# A nanobody against a Thermanaerovibrio Se/S carrier-like protein

The target was a putative Se/S carrier protein-like domain-containing protein from Thermanaerovibrio, possibly a single domain of it.

Target sequence: MAGWVYCLFESASEGMMLHRRLREVGLEHHICPSPRHLTESCGIALKMSGELVERALEAASELKLRVRVVESN

Starting nanobody sequence: EVQLQASGGGFVQPGGSLRLSCAASGSTEREVVIGWFRQAPGKEREFVSAILLLGGQRSYYADSVKGRFTISRDNSKNTVYLQMNSLRAEDTATYYCAPTLVNLLRPGYRYWGQGTQVTVSS

Backbone model:
Amino acid sequence: MAGWVYCLFESASEGMMLHRRLREVGLEHHICPSPRHLTESCGIALKMSGELVERALEAASELKLRVRVVESN
Amino acid sequence: EVQLQASGGGFVQPGGSLRLSCAASGSTEREVVIGWFRQAPGKEREFVSAILLLGGQRSYYADSVKGRFTISRDNSKNTVYLQMNSLRAEDTATYYCAPTLVNLLRPGYRYWGQGTQVTVSS
């Protein structure tokens, strides 16, 4: 059973690009503030079920976006 | 910050094998993906392989290495390996590991460590 993950970005514009693509394809996710303990990312993250990570990373690859993914605690 | 350090490179003849290691140092988060990338002189950095660490540990490979390279993870979750078999001259490159599946869009991505050199020559 997958938990939640954060997709993290170097910039807000990259995060919004992925957000728009995921919204277009109907992949459930949430825009949220980046967790404070993950200080090396920009201020926004996309939070989603871990079951959706592979699909999210495929979308990021198509857009040539750099995305770091971490498990939520 | 997280730094991923690649090691295990060397000089090997065509058809030989090497095993690369990717170890984390510094502050650690629970990374979901680790990828291997390589860069030969005069070429752009390219994707080699990645392992998705959540759940069942799915693996991904570039077509050029599929069937010859195997990515795996130590149960301790602090080391990812790239087993490289049937090496060819075109595999010669500096190899890097990073906490991402895709190439960097910008120089200076902080997760690149120093690479490890793999040289395949007779």

The site combined a strand around target Arg68 to Ser72, a helix carrying Glu54 and Leu57, and nearby loops. The nanobody's CDR1 loop lay along the strand, CDR2 faced the helix, and CDR3 reached toward target Arg66 and Arg68. Residues are numbered sequentially along each chain, without an antibody numbering scheme.

Every structure and effect described here was computed, and none was measured. Each candidate was compared with the parent sequence, meaning the best design up to that point. Edited residues always belong to the binder.

## The helix face and the end of the strand

With Arg58 to Glu in CDR2, the first candidate was predicted to engage the target less well. Arg58 had packed against target Glu54 and formed a salt bridge with it. Glutamate would put like charges together, a plausible cause, although the candidate had no reliable pose in which to check this. The parent sequence stood.

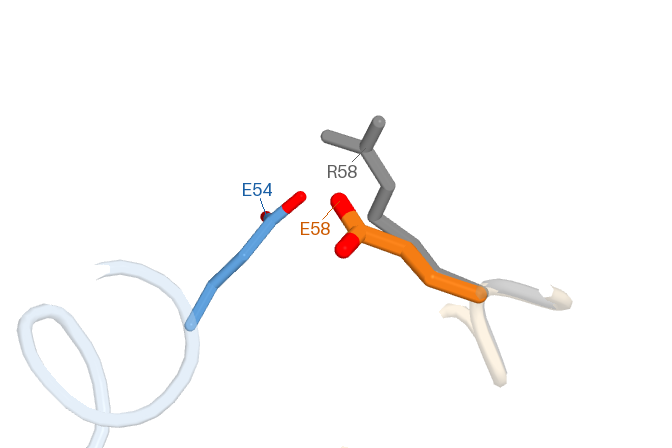
Arg58 to Glu overlaid on the earlier pose near target Glu54, with the old side chain gray, the new one orange and target residues blue. Only one of the repeated predictions is pictured each time, with dashes for its possible hydrogen bonds; a bond that most other predictions lack is treated as absent in the text.

For Glu29 to Tyr in CDR1, the predicted outcome was a gain of affinity. The glutamate had rested on target His37 and Leu38. Tyrosine kept Leu38 and reached Pro35, Val70 and Ser72, a largely nonpolar patch that probably suited a ring better than a charge. Binder Thr28 also gained a backbone hydrogen bond to target Asn73. This candidate became the parent sequence.

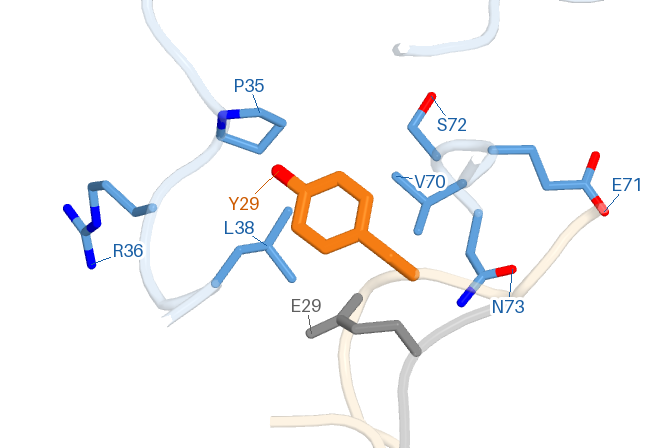
Glu29 to Tyr, with target Pro35, Leu38, Val70 and Ser72 among the residues drawn.

The model estimated that Leu52 to Thr with Arg58 to Thr, both in CDR2, diminished binding. Both original residues had packed on target Glu54, with Arg58 adding its salt bridge, and neither threonine held a steady contact. The shorter side chains probably could not reach the helix. The pair was dropped.

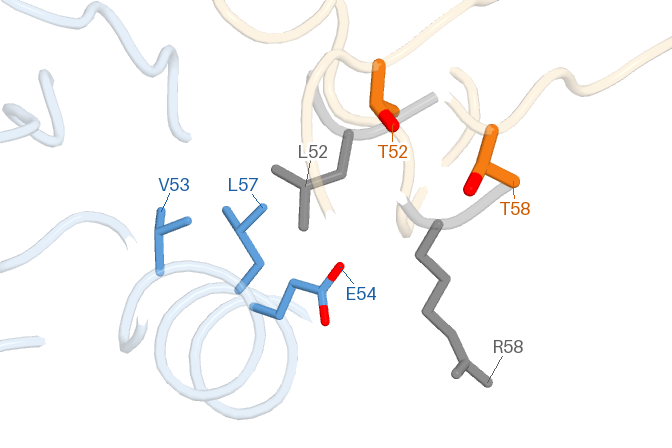
Leu52 to Thr and Arg58 to Thr beside target Val53, Glu54 and Leu57.

Arg30 to Ile in CDR1, together with Leu101 to Met in CDR3, left predicted binding about where it was. Isoleucine gave up the salt bridge to target Glu71 but kept the backbone hydrogen bond to it, and packed on Asn73. Methionine lay on target Leu57 as leucine had. The salt bridge therefore looked dispensable here, unless the edits offset each other. Neither was kept.

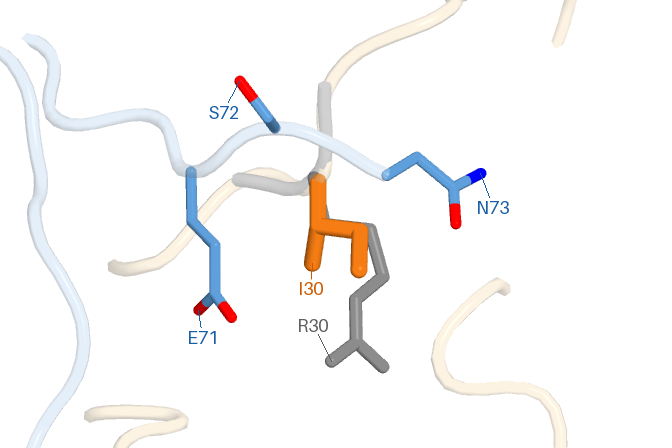
Arg30 to Ile beside target Glu71, Ser72 and Asn73.

## CDR3 and the length of the strand

Against the parent sequence, Asn103 to Gly with Leu104 to Thr in CDR3 was predicted to bind better. Asn103 had made no steady contact, while glycine brushed target Ala60, Ser61, Lys64 and Leu65. Leu104 had packed on target Lys64 and made a backbone hydrogen bond to Arg66, whereas threonine packed on Arg66.

Binder Leu101 also moved from target Leu57 onto Arg66, Val67 and Arg68, and binder Arg58 lost its bridge to target Glu54. A smaller, more flexible loop tip may have let CDR3 settle along the strand, though neither edit could be credited alone. Both were carried forward.

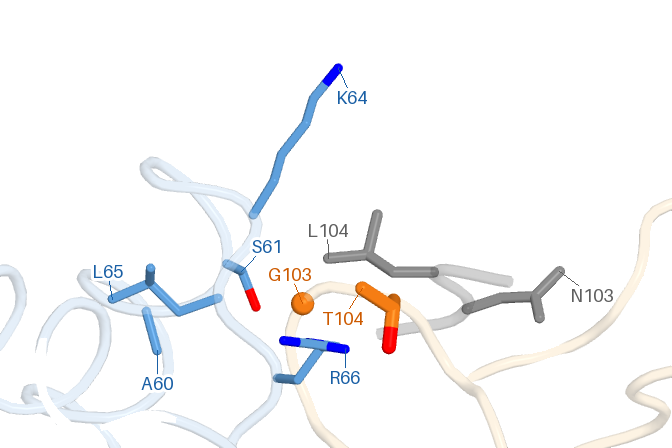
Asn103 to Gly and Leu104 to Thr near target Ala60, Ser61, Lys64, Leu65 and Arg66.

The computed effect of Arg30 to Leu in CDR1 plus Tyr109 to Trp in CDR3 was to weaken binding. Leucine kept the backbone bond to target Glu71 and lost the salt bridge, much as isoleucine had. Tyr109 had only grazed target Glu40 and Arg68, while tryptophan packed on both and on Leu8, Phe9, Glu10 and Ser41. Binder Ser27 lost a backbone bond to target Asn73. Broader contact did not ensure a better design, and the pair was discarded.

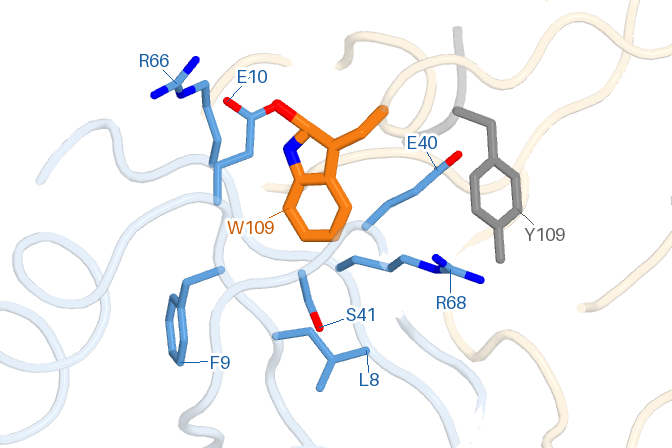
Tyr109 to Trp among target Leu8, Phe9, Glu10, Glu40, Ser41, Arg66 and Arg68.

When the binder took on Val32 to Ser in CDR1, its predicted engagement was severely impaired. Valine had packed across target Val69, Val70 and Glu71. Serine kept the backbone hydrogen bond to Val69 but packed on that residue alone. This suggested that backbone pairing needed a nonpolar side chain to cover it, and valine stayed.

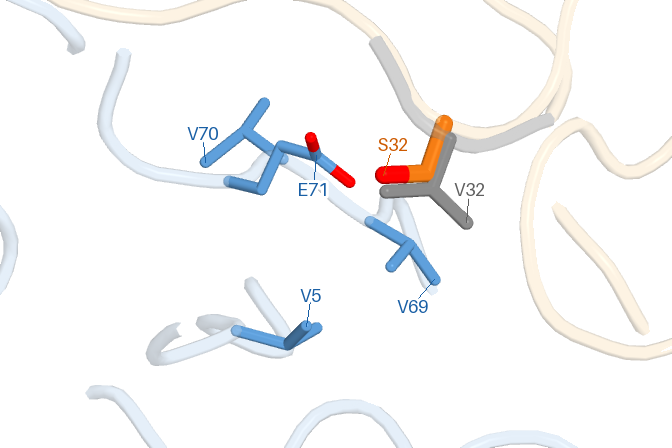
Val32 to Ser beside target Val5, Val69, Val70 and Glu71.

Ser27 to Asn in CDR1 with Leu101 to Ile in CDR3 brought a predicted loss of affinity. Position 27 kept its backbone bond to target Asn73. Isoleucine, however, left target Arg66, Val67 and Arg68 for Leu57, while binder Arg58 regained its bridge to target Glu54. Branching close to the backbone may have fitted the strand poorly, but the edits were not tested apart. Neither was retained.

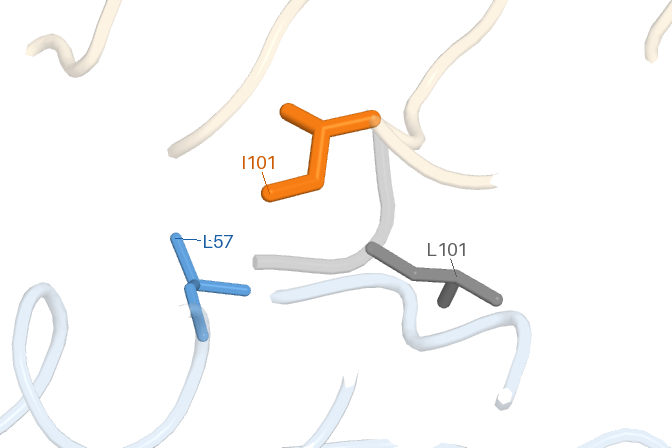
Leu101 to Ile near target Leu57, with the old binder overlaid on the new pose.

## Around target Arg66, Arg68 and Val69

By the model's estimate, Arg106 to Glu with Gly108 to Ala in CDR3 boosted binding. Arg106 had held no steady contact, and glutamate lightly touched target Arg66. Gly108 had skimmed target Glu40, whereas alanine packed on Arg68. Removing a positive charge near these arginines and adding a methyl group could each have helped. This candidate became the parent sequence.

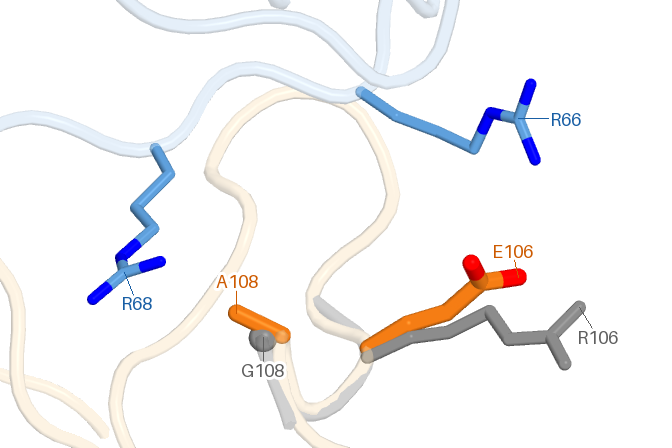
Arg106 to Glu and Gly108 to Ala beside target Arg66 and Arg68.

Gly55 to Asp in CDR2 with Leu101 to Met in CDR3 pushed predicted binding sharply downward. Gly55 had just touched target Glu54, and aspartate made no steady contact, perhaps repelled by that acid. Methionine kept leucine's partners and added target Glu10, and binder Glu106 gained a salt bridge to target Arg66. However, binder Gly103 lost a backbone hydrogen bond that the parent sequence made with target Leu65. The candidate was set aside.

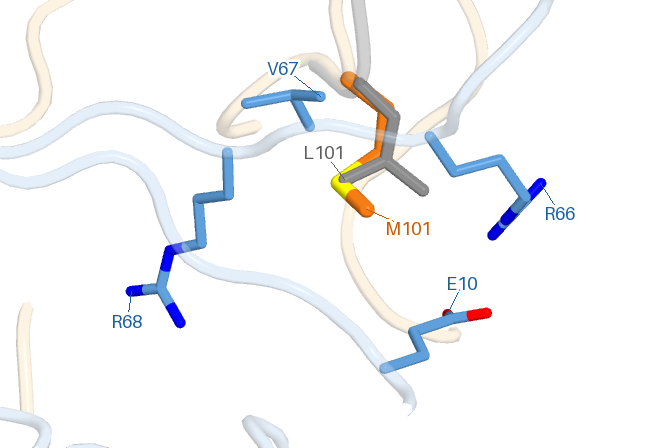
Leu101 to Met beside target Glu10, Arg66, Val67 and Arg68.

Compared with the parent sequence, Val32 to Thr in CDR1 with Gly56 to Ala in CDR2 was expected to bind worse. Threonine preserved valine's contacts and added a hydrogen bond to the backbone of target Val69. Alanine lost the backbone bond from Gly56 to target Glu54, and the bond between binder Gly103 and target Leu65 disappeared again. Polarity at position 32 would fit the serine result, but the lost bonds could also have been responsible. Neither edit was kept.

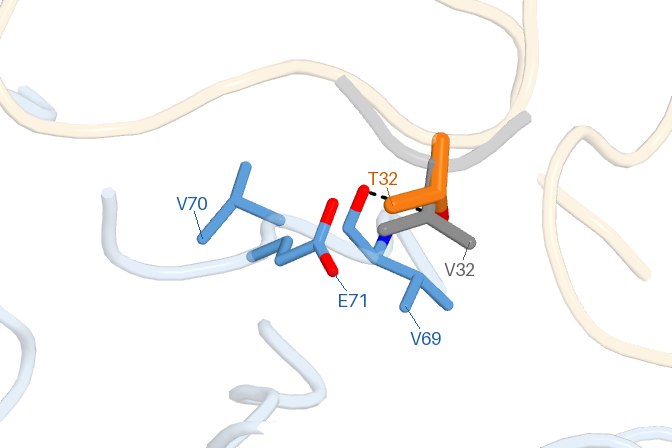
Val32 to Thr against target Val69, Val70 and Glu71.

Tyr109 to Phe in CDR3 left modelled binding essentially as it was. Tyrosine had packed on target Arg68 and hydrogen-bonded to it. Phenylalanine lost that bond but kept the packing and added target Glu10, Glu40 and Ser41. The hydroxyl thus seemed replaceable, and the parent sequence remained.

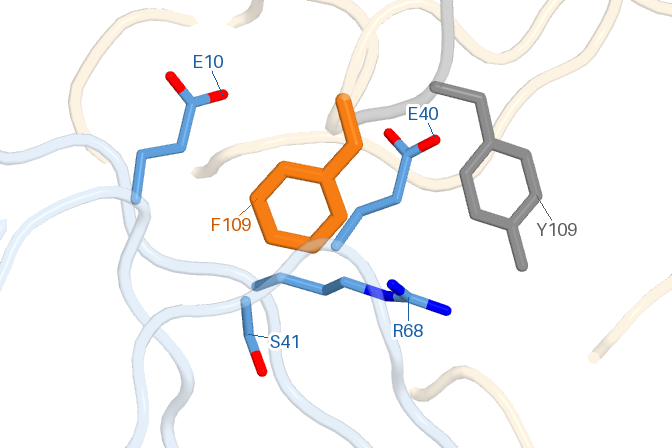
Tyr109 to Phe among target Glu10, Glu40, Ser41 and Arg68.

## The Pro35 patch and the flanking loops

With Tyr29 to Arg in CDR1 and Thr100 to Asn in CDR3, engagement was predicted to be badly impaired. Tyr29 had covered target Pro35, Val70 and Ser72, while Thr100 had only brushed Val67 and Arg68. The candidate yielded no trustworthy pose, so its contacts could not explain the loss. It was dropped.

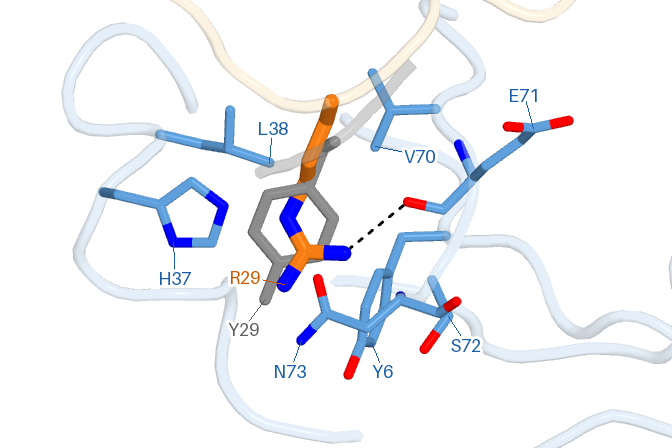
Tyr29 to Arg, with target Tyr6, His37, Leu38, Val70 and Ser72 among the residues drawn.

For Tyr29 to Arg paired instead with Glu106 to Asp in CDR3, the prediction was a loss of affinity. Arginine abandoned the ring's patch and only grazed target Glu71. Aspartate turned a light touch on target Arg66 into packing and a salt bridge, while binder Ala108 came off target Arg68. The new bridge apparently could not repay the lost packing, and both edits were discarded.

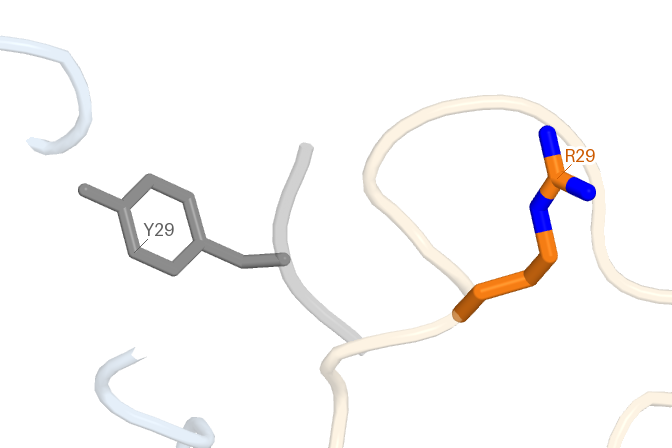
Tyr29 to Arg, with the old binder overlaid on the new pose and no target residue near enough to draw.

The model estimated that Arg58 to Tyr in CDR2 reduced binding. In this parent sequence, the arginine formed a salt bridge with target Glu58. Tyrosine packed on target Glu54 instead. Together with the glutamate and threonine candidates, this suggested that the acidic helix preferred a long, positive side chain. Arginine stayed.

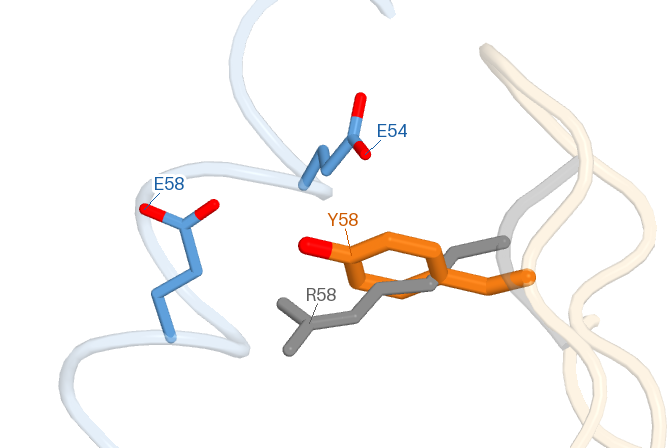
Arg58 to Tyr beside target Glu54 and Glu58.

Tyr29 to Leu in CDR1 with Gly103 to Lys in CDR3 drove predicted binding far down. Leucine held none of the ring's contacts, and lysine lost glycine's backbone bond to target Leu65. The pose shifted, with binder Arg30 losing its bridge to target Glu71 and binder Leu101 leaving target Arg66. Two anchors seemed to have failed together, so their shares were unclear. The pair was not retained.

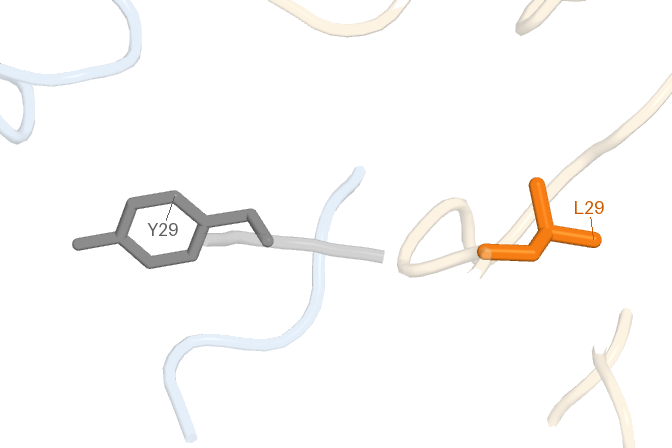
Tyr29 to Leu, with the old binder overlaid on the new pose and no target residue within drawing range.

The predicted effect of Thr100 to Arg in CDR3 was to weaken binding greatly. Threonine had barely met target Val67 and Arg68, and arginine only skimmed Val67. The losses lay nearby: binder Leu101 came off target Val67, and binder Gly103 lost its bond to target Leu65. Position 100 probably helped set the loop's shape despite touching little. The parent sequence was kept.

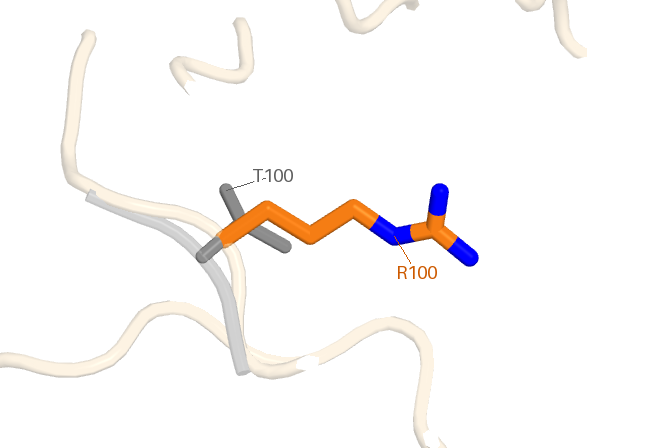
Thr100 to Arg, with no target residue close enough to be drawn.

## The interface as a whole

The best design carried Glu29 to Tyr, Asn103 to Gly, Leu104 to Thr, Arg106 to Glu and Gly108 to Ala. It was predicted to bind far better than the starting nanobody, with moderate confidence in the modelled interface.

Final sequence: EVQLQASGGGFVQPGGSLRLSCAASGSTYREVVIGWFRQAPGKEREFVSAILLLGGQRSYYADSVKGRFTISRDNSKNTVYLQMNSLRAEDTATYYCAPTLVGTLEPAYRYWGQGTQVTVSS

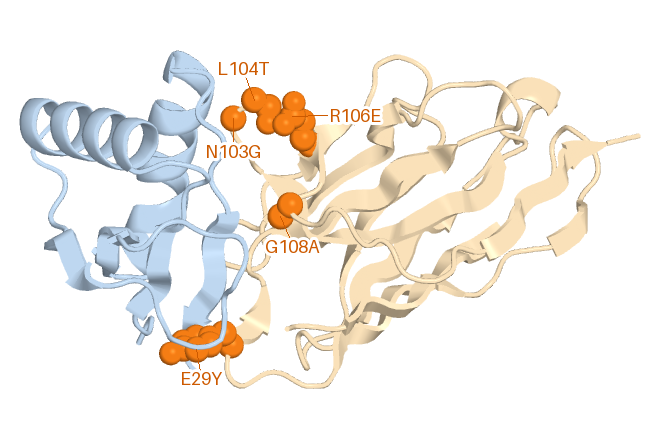
The whole final complex, with the target pale blue, the binder pale orange and the side chains that differ from the start as orange spheres.

The predictions favored a binder that followed the target from Leu65 to Asn73, making backbone hydrogen bonds through binder positions 27, 28, 30, 32, 102 and 103. In CDR1, they favored an aromatic ring at 29 over target Pro35 and Val70, and nonpolar valine at 32. In CDR3, they favored leucine at 101 and a compact loop with Thr100, Gly103, Thr104 and Ala108, along with Glu106 near target Arg66, although most of these were tested only in pairs. Position 109 accepted tyrosine or phenylalanine against target Arg68. Facing the acidic helix, arginine was preferred at binder position 58.

The changes to avoid, by these predictions, were a small polar residue at 32, loss of the ring at 29, acids facing target Glu54, and long positive side chains at 100 or probably 103. Extra contacts or a new salt bridge did not rescue candidates that loosened the binder's hold along the strand.